The target is an Rrf2 family transcriptional regulator from Bacteroidota.

Target sequence: MFSKACKYAINAMTYIATLPKERDRVGLKEISKEINSPEAFTAKILQVLVKDHLLTSIKGPNGGFMMRGKSEEIFLGQIVEAIDGDVLFTGCALGLEHCNGHHPCAVHHKFKAIRDHLAGMLMTTSLKEVAFGINNGTNFLRS

Starting antibody Fv, with heavy chain (HC) and light chain (LC) each numbered sequentially: VH: QVQLVQSGAEVKKPGASVKVSCKAFGYNFTSGKMHWVRQAPGQGLEWVGWIKPEDGDTNYAQKFQGRVTMTRDTSISTAYMELSRLRSDDTAVYYCARGYGDAQNLAIWGQGTMVTVSS VL: DIQMTQSPSSVSASVGDRVTIACRASESIRHLINWYQQRPGKAPQLLIYAAILLHSGVPSRFSGSGSGTDFTLTINSLQPEDFATYYCQQFRSSRFTFGGGTKLEIK

Backbone model:
């Protein structure tokens, strides 16, 4: 479903989103420690997120990484797309085709339905909602 | 039963101001954003801006900067859009709209408020 | 701001036809586009979000496709209730922009 890189990317973004207001950035070492991922692998993931405009990299002795937007405007599906590409929109479990061509079967249609439902959830769940434990599915009232 | 109910139609003279209200029912008013979208007769949809009910933060389309003010009253779950220095090309239906939670789709729309600006 | 260009501005078609409506963004918005239907005298209704995802209750004859800058809304087997105007809208930016609309007239 999600790659290891994608899982670490979501964890890193969630951590950055929960930082106190007076902290606007965080270094590689702290992120690597928090998400329990080697520094080299973490650096590669963070660089992809910077290239995809989800993070900003600040160089220098007081540098680090910061969110490039508000956490309520960043969705889980955007992070998945940055790391794993458009698998939420085109992937097939059997690997027969990207766009559901002329080889459909009952399993293929059921997989597409599940994938679309997952993509819908990921594209409507903000990083803020995940970071602070807010449950706002189809219900606007908090339970 | 999520719904948005807007104030009634308004007729204004050029140079006046109008304040449209949008009352929310059936959801957590302070989550997400409330958007305002207008539509002149026979024309397309035009985004005016949004307000975050949680903290009152706003973002307005460039053409409305300086003329629009969006506010809210969280105690009555109501958002407001005020447009000043009205002119005849401000005649339009004004909609409030929003998504579920933080979603950035406009799944929920008010019924619209017709604002007519005529001398 | 990101401009959204819709084409055609209007189209006439018969019940049962397949209709395709295009939307082009002035810069890449990846999949961050929504489609709305507006029937005469009514508020707009969400049809499709994030390029391809049907909103709850939307008939399966509607579909969306595209990524990057070029997007398509398709209506298969057009029905009388599909007489409406259709709008695309980008949400890549927190400052939304709508396309100019496509009016679909049923012959």
């Amino acid at each position: 479903m999600f790659s290891k890189a994608c899982k670490y990317a979501i964890n890193a973004m969630t951590y950055i989103a929960t930082l106190p207001k007076e902290r606007d950035r965080v270094g590689l070492k702290e992120i690597s420690k928090e998400i329990n991922s080697p520094e080299a692998f973490t650096a590669k993931i963070l660089q992809v997120l910077v290239k995809d405009h989800l993070l900003t990299s600040i160089k220098g002795p007081n540098g680090g990484f910061m969110m490039r937007g508000k956490s309520e405007e960043i969705f889980l599906g955007q992070i998945v797309e940055a790391i794993d590409g458009d698998v939420l929109f085109t992937g097939c479990a059997l690997g027969l085709e990207h766009c559901n061509g002329h080889h459909p079967c009952a399993v293929h249609h059921k997989f597409k339905a599940i994938r679309d439902h997952l993509a819908g959830m990921l594209m409507t769940t903000s990083l803020k909602e995940v970071a602070f434990g807010i449950n706002n599915g189809t219900n606007f009232l908090r339970s | 039963q999520v719904q948005l109910v807007q104030s009634g139609a308004e007729v204004k003279k050029p140079g006046a101001s109008v304040k449209v209200s949008c009352k929310a029912f059936g959801y957590n008013f302070t989550s997400g954003k409330m958007h305002w979208v207008r539509q002149a007769p026979g024309q397309g949809l035009e985004w005016v801006g949004w307000i975050k009910p949680e903290d009152g933060d706003t973002n307005y389309a460039q053409k409305f900067q300086g003329r629009v003010t969006m506010t809210r009253d969280t105690s009555i779950s109501t958002a407001y859009m005020e447009l000043s220095r009205l002119r005849s090309d401000d005649t339009a239906v004004y909609y409030c709209a929003r998504g579920y939670g933080d979603a950035q789709n406009l799944a929920i729309w008010g019924q619209g408020t017709m604002v007519t600006v005529s001398s | 701001d990101i401009q959204m260009t819709q084409s055609p501005s209007s189209v006439s078609a018969s019940v049962g036809d397949r209709v395709t409506i295009a939307c082009r963004a002035s810069e890449s918005i990846r999949h961050l586009i929504n489609w709305y239907q507006q029937r005469p005298g009514k508020a707009p209704q969400l049809l499709i979000y994030a390029a391809i995802l049907l909103h709850s209750g939307v008939p399966s004859r509607f579909s969306g496709s595209g990524s990057g800058t070029d997007f398509t809304l398709t209506i298969n087997s057009l029905q009388p209730e599909d007489f409406a105007t259709y709008y695309c809208q980008q949400f890549r930016s927190s400052r939304f922009t709508f396309g100019g609309g496509t009016k679909l007239e049923i012959k």

Every structure and every change in binding described here comes from prediction, not from measurement.

Q: With the starting design as the template, what does LC Leu53Gly in CDR-L2 do?

A: It is predicted to be very harmful. LC Leu53 rests against Asp116 and Ala119 on a target helix, and glycine has no side chain to cover that surface. The candidate cannot be placed reliably on the target, so lost packing and a looser loop are only likely explanations. The template stays.

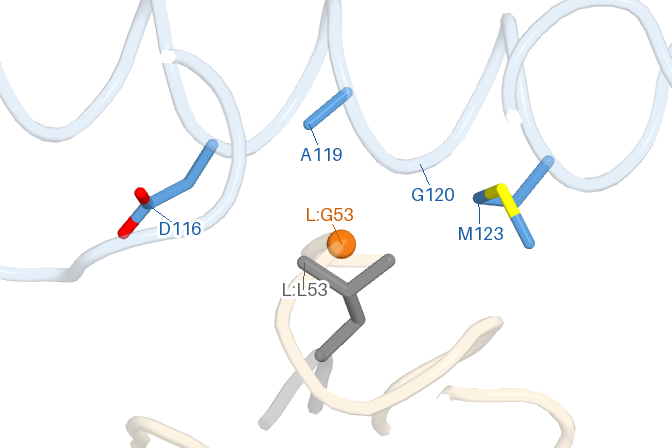
LC Leu53Gly, with the old side chain in gray, the new residue in orange and target Asp116, Ala119, Gly120 and Met123 in blue. Here and below, any dashes link polar atoms that lie close in one sampled model; the discussion ignores those that don't recur across predictions.

Q: How does HC Arg98Tyr in CDR-H3 fare together with LC Ser94Tyr in CDR-L3?

A: The pair brings a large predicted loss and is dropped. HC Arg98 has no lasting contact with the target, and LC Ser94 only grazes target Glu73. The candidate's binding mode is uncertain. One tyrosine might disturb the base of CDR-H3, or the other might crowd the interface, but their effects cannot be separated.

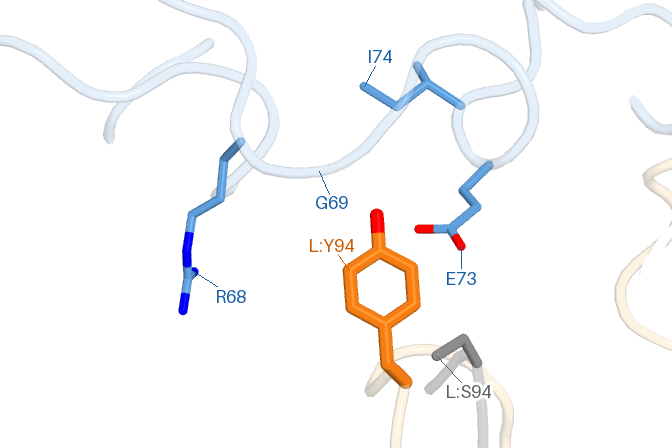
LC Ser94Tyr beside target Arg68, Gly69, Glu73 and Ile74.

Q: What follows from LC Tyr49Thr, in the framework just before CDR-L2?

A: It is expected to reduce affinity sharply, so the template keeps its tyrosine. That ring lies against target Gly120 and Thr124, where the glycine leaves room for a flat group to approach the helix. Threonine retains a hydroxyl but is probably too short to reach, although no dependable complex emerges to show this.

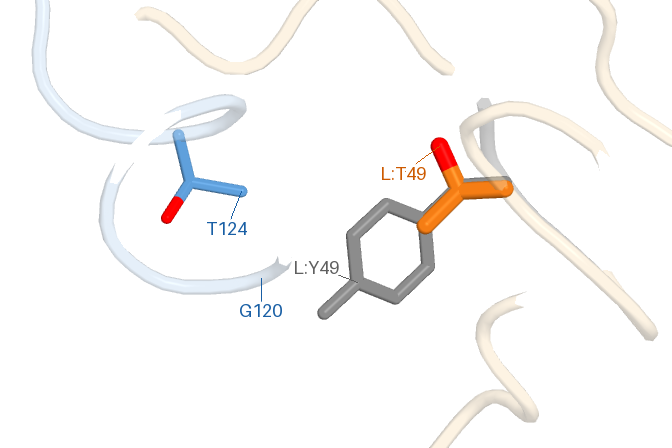
LC Tyr49Thr with target Gly120 and Thr124.

Q: And what of LC Tyr49His at the same position?

A: The predicted effect is again strongly negative, and the template is unchanged. Histidine is aromatic, but smaller and more polar than tyrosine, and its placement is unresolved. Taken together, the two substitutions suggest that target Gly120 and Thr124 suit the full size of tyrosine, with neither a hydroxyl nor a small ring being enough.

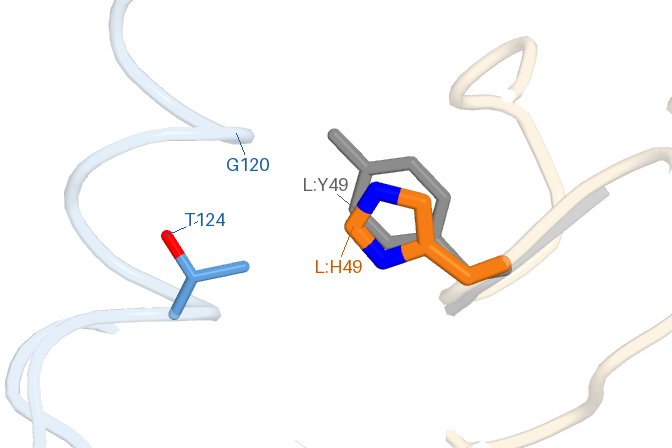
LC Tyr49His with target Gly120 and Thr124.

Q: What is the effect of HC Tyr27Leu in CDR-H1?

A: It is predicted to be harmless, but offers no gain and is not adopted. Neither residue holds a steady contact with the target, which may explain the tolerance. Elsewhere, HC Lys33 stops packing against target Glu73, at no apparent cost.

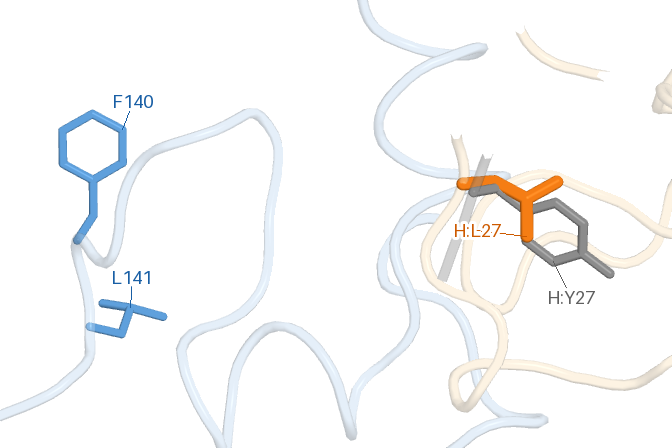
HC Tyr27Leu shown with target Phe140 and Leu141.

Q: How does HC Glu54Asp/Gly101Ile/Asp102Leu, spanning CDR-H2 and CDR-H3, compare with the template?

A: It shows a large predicted loss and is set aside. In the template, HC Glu54 forms a salt bridge with target Lys128, and HC Gly101 brushes target Glu129 and Asn136. HC Asp102 nestles against target Glu72, Ser126 and Glu129, with a hydrogen bond to Ser126 and a backbone hydrogen bond to Glu129. The new contacts are uncertain. A shorter acid, added bulk and the removal of a hydrogen-bonding side chain could each contribute.

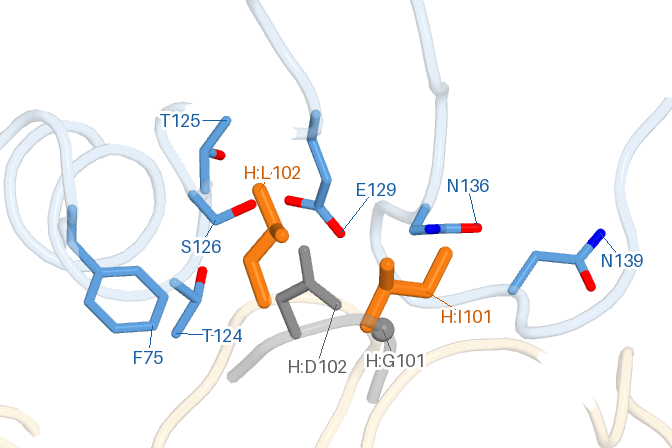
HC Asp102Leu and Gly101Ile, laid onto the template's pose, with target residues including Ser126, Glu129 and Asn136.

Q: What happens with HC Lys52Asn/Ala103Phe, in the same two loops?

A: This candidate is predicted to be very harmful and is not kept. HC Lys52 pairs with target Glu72, despite lying near the like charge of target Lys70, and HC Ala103 sits against target Thr124. Asparagine cannot form the salt bridge, and phenylalanine may be too large for alanine's place. With no trustworthy arrangement of the complex, either remains a possible cause.

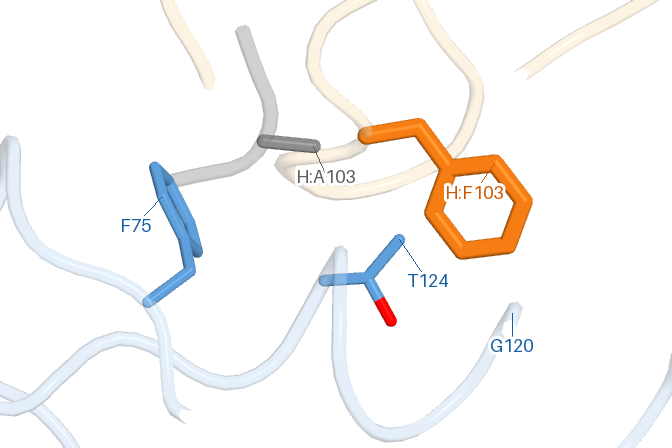
HC Ala103Phe near target Phe75, Gly120 and Thr124.

Q: Where does HC Tyr27Phe/Gly101Leu/Asn105His, in CDR-H1 and CDR-H3, stand?

A: It is expected to reduce affinity, and the template stays. HC Tyr27 has no steady target partner, HC Gly101 lightly touches target Glu129 and Asn136, and HC Asn105 just reaches target Thr124. These slight contacts do not explain the loss, and the candidate's position is unsettled. A change in the shape of CDR-H3 is one possibility.

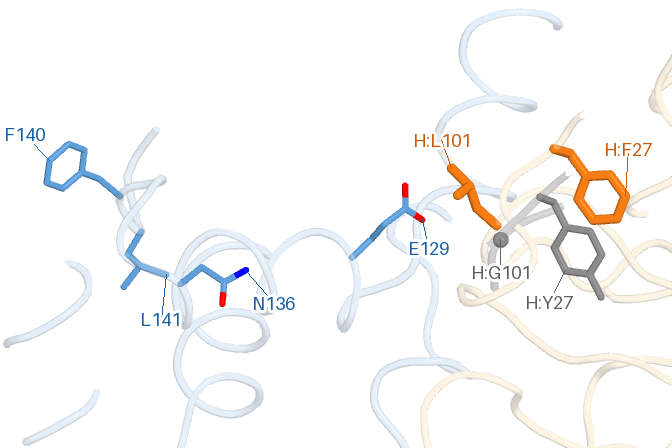
HC Gly101Leu and Tyr27Phe with target Glu129, Asn136, Phe140 and Leu141.

Q: What does HC Gly101Ile do alone?

A: Its predicted effect is strongly negative, so glycine is retained. Since the glycine only skims target Glu129 and Asn136, its value probably lies in its small size or in backbone angles that a branched residue adopts poorly. No reliable complex is available to confirm this. The substitution could account for the earlier loss with HC Glu54Asp/Gly101Ile/Asp102Leu, though that does not clear the other two.

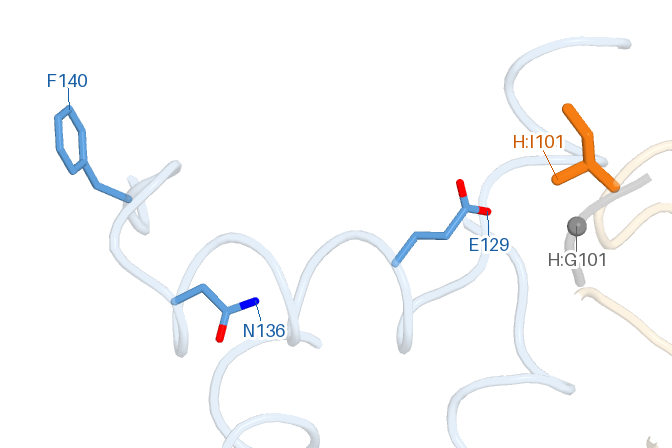
HC Gly101Ile near target Glu129, Asn136 and Phe140.

Q: What comes of HC Tyr100Arg/Ile108Leu in CDR-H3 with LC Arg30Lys in CDR-L1?

A: The result is a predicted gain, and this candidate becomes the template. Neither HC position contacts the target steadily, before or after. LC Lys30 preserves the salt bridge to target Asp52 but gives up arginine's packing against target Glu81. Elsewhere, LC Ser94 gains a hydrogen bond to target Glu73, and HC Lys52 trades one like-charged neighbor, target Lys70, for another, Lys128. A subtle adjustment of the fit may be responsible, but no single substitution can take the credit.

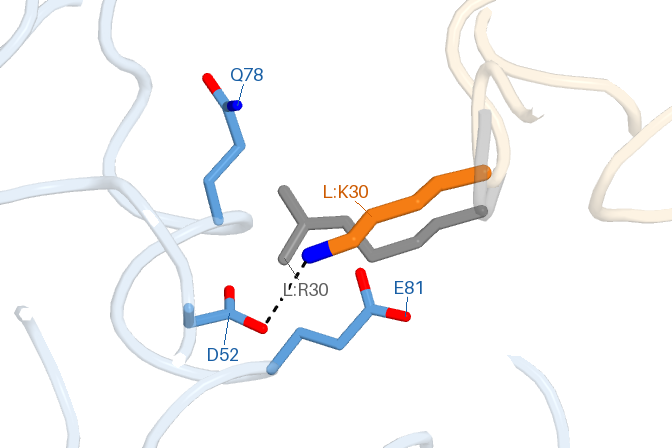
LC Arg30Lys with target Asp52, Gln78 and Glu81.

Q: How does HC Ser31Leu/Glu54Tyr perform alongside LC Ala50Leu?

A: The combination is expected to reduce affinity greatly and is discarded. HC Ser31 in CDR-H1 has no stable target contact, HC Glu54 pairs with target Lys128, and LC Ala50 in CDR-L2 packs against target Met123. The candidate has no well-defined docking position. Tyrosine removes a complementary charge, and leucine may overfill the space beside Met123.

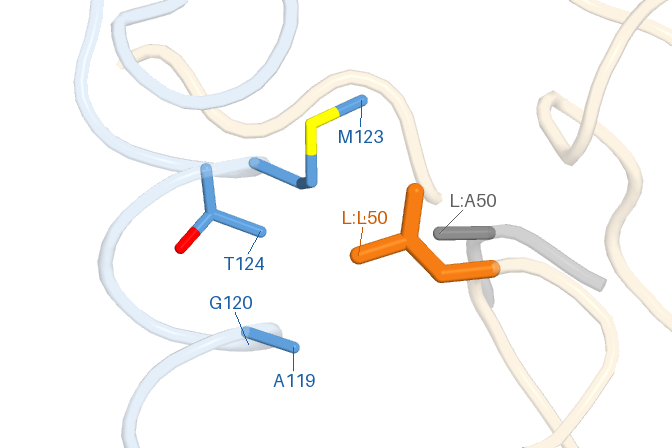
LC Ala50Leu beside target Ala119, Gly120, Met123 and Thr124.

Q: What about HC Gly101Glu/Ala103His with LC Ala50Met?

A: A large predicted loss leaves the template as it is. All three original residues are small: HC Gly101 grazes target Glu129, HC Ala103 meets target Thr124, and LC Ala50 meets target Met123. Larger side chains may hold the surfaces apart, and the new glutamate could repel Glu129. Both ideas are inferences, as the new complex is too uncertain to interpret.

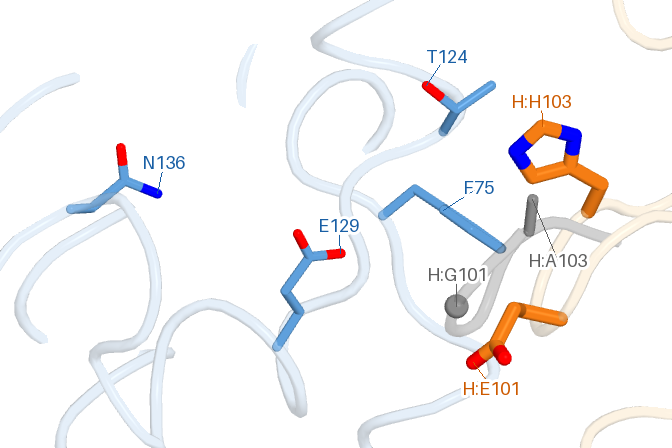
HC Ala103His and Gly101Glu with target Phe75, Thr124, Glu129 and Asn136.

Q: What is the outcome of LC Ile33Leu/Phe91Tyr, in CDR-L1 and CDR-L3?

A: The pair is predicted to be helpful, and both substitutions enter the template. LC position 33 makes no steady target contact with either side chain. LC Phe91 also has none, whereas tyrosine, longer by a hydroxyl, just reaches target Met123. So light a touch hardly explains the gain, and either substitution might instead help by settling the LC loops.

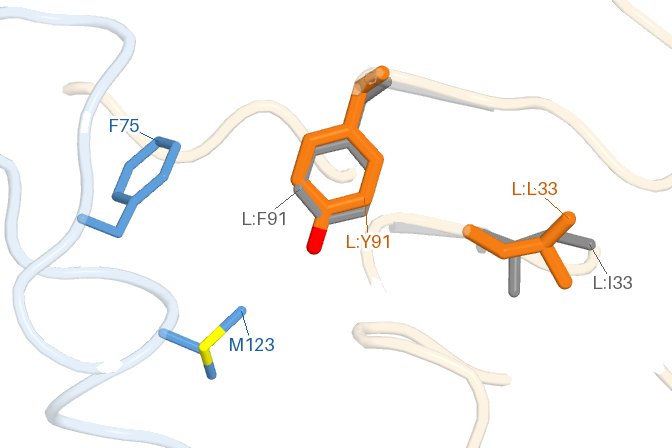
LC Phe91Tyr and Ile33Leu with target Phe75 and Met123.

Q: How does HC Asp102Arg combine with LC Leu32Ile/Ala50Ile?

A: The predicted effect is strongly negative, and none of the three is carried forward. HC Asp102 lies close to the like charge of target Glu129, so arginine might seem a natural match, but the aspartate also hydrogen bonds to target Ser126. LC Leu32 in CDR-L1 leans on target Gln78, and LC Ala50 on target Met123. The long arginine or either branched isoleucine could spoil these fits, and no credible placement emerges to tell them apart.

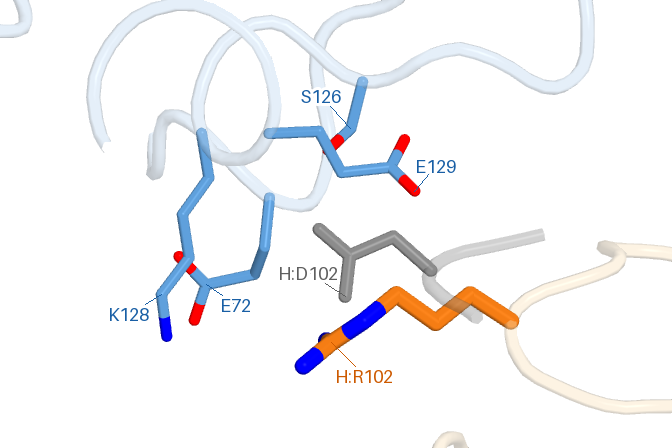
HC Asp102Arg among target Glu72, Ser126, Lys128 and Glu129.

Q: What does LC His31Val in CDR-L1 do?

A: It is predicted to be harmful and is not adopted. The histidine hydrogen bonds to target Glu81 and packs against target Phe89. Valine loses both interactions and makes only glancing contact with target Glu81 and Met123. The position appears to need reach and a hydrogen-bond donor, and valine's side chain offers neither.

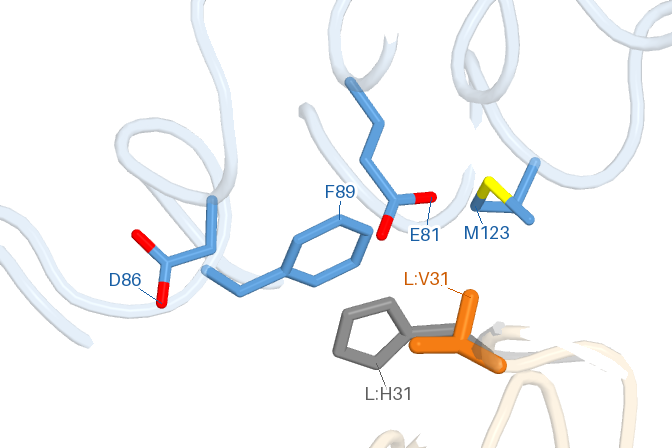
LC His31Val with target Glu81, Asp86, Phe89 and Met123.

Q: How does LC Leu32Val/Leu53Ile, in CDR-L1 and CDR-L2, turn out?

A: It gives a predicted loss, so both leucines remain. Where LC Leu32 packs against target Gln78, the shorter valine only brushes Gln78 and Met123. LC Ile53 still meets target Ala119 but exchanges Asp116 for Gly120. Both replacements branch closer to the backbone and may fit the helices less well, although their separate effects are unknown.

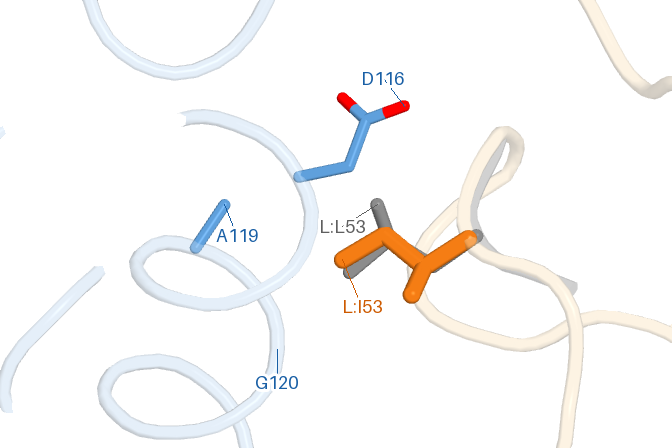
LC Leu53Ile beside target Asp116, Ala119 and Gly120.

Q: What happens with LC His31Arg?

A: It is expected to enhance affinity and joins the template. Arginine maintains the packing against target Phe89, lies along target Glu81, and replaces histidine's hydrogen bond with salt bridges to target Glu81 and Asp86. Next door, LC Lys30 gains a hydrogen bond to the backbone of target Asp52. A long, positive side chain seems to suit this acidic patch, which also fits the loss with the short, nonpolar valine.

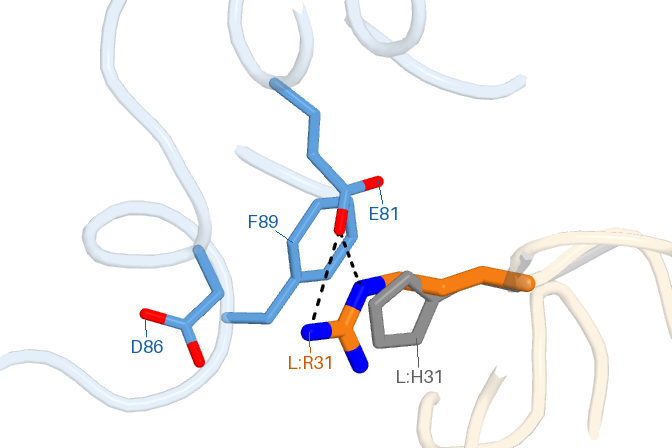
LC His31Arg with target Glu81, Asp86 and Phe89.

The best design overall carries HC Tyr100Arg/Ile108Leu and LC Arg30Lys/His31Arg/Ile33Leu/Phe91Tyr. It shows a large predicted gain over the start, and its interface is modelled with moderate confidence.

Its sequence: VH: QVQLVQSGAEVKKPGASVKVSCKAFGYNFTSGKMHWVRQAPGQGLEWVGWIKPEDGDTNYAQKFQGRVTMTRDTSISTAYMELSRLRSDDTAVYYCARGRGDAQNLALWGQGTMVTVSS VL: DIQMTQSPSSVSASVGDRVTIACRASESIKRLLNWYQQRPGKAPQLLIYAAILLHSGVPSRFSGSGSGTDFTLTINSLQPEDFATYYCQQYRSSRFTFGGGTKLEIK

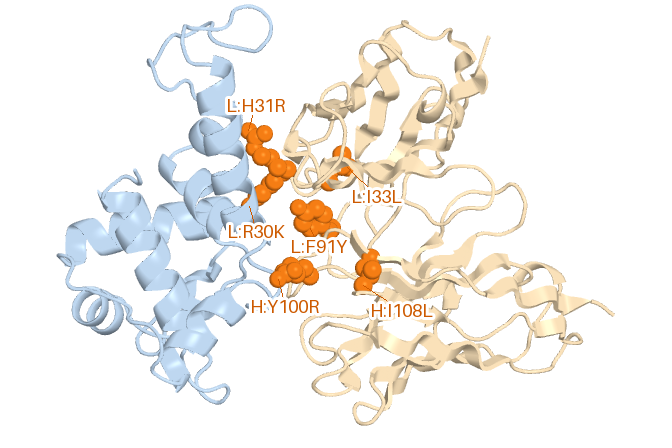
The whole final complex, with the target in pale blue, the binder in pale orange and side chains that differ from the start as orange spheres.

Against this target, the predictions favor positive charge in CDR-L1. The clearest case is arginine at LC 31, which reaches target Glu81 and Asp86 while packing against Phe89, and lysine at LC 30 adds a pairing with target Asp52. Along the target helix from Asp116 to Thr124, they favor tyrosine at LC 49 and leucine at LC 53, each supported by single substitutions. LC Leu32 against target Gln78 and LC Ile52 against target Phe89 extend the packing.

The modelled HC interface relies on matched charges, with HC Lys33, Lys52, Glu54 and Asp57 facing target Glu73, Glu72, Lys128 and Lys70, respectively. HC Asp102 hydrogen bonds to target Ser126, and HC Gln104 rests on target Phe75. None of these positions is varied alone, so their individual importance is uncertain.

The predictions argue against shrinking LC 49 or 53, placing a short nonpolar residue at LC 31, or replacing the glycine at HC 101 with something bulky. Alanine also looks the safer choice at HC 103 and LC 50, although larger residues there appear only in combination with other substitutions.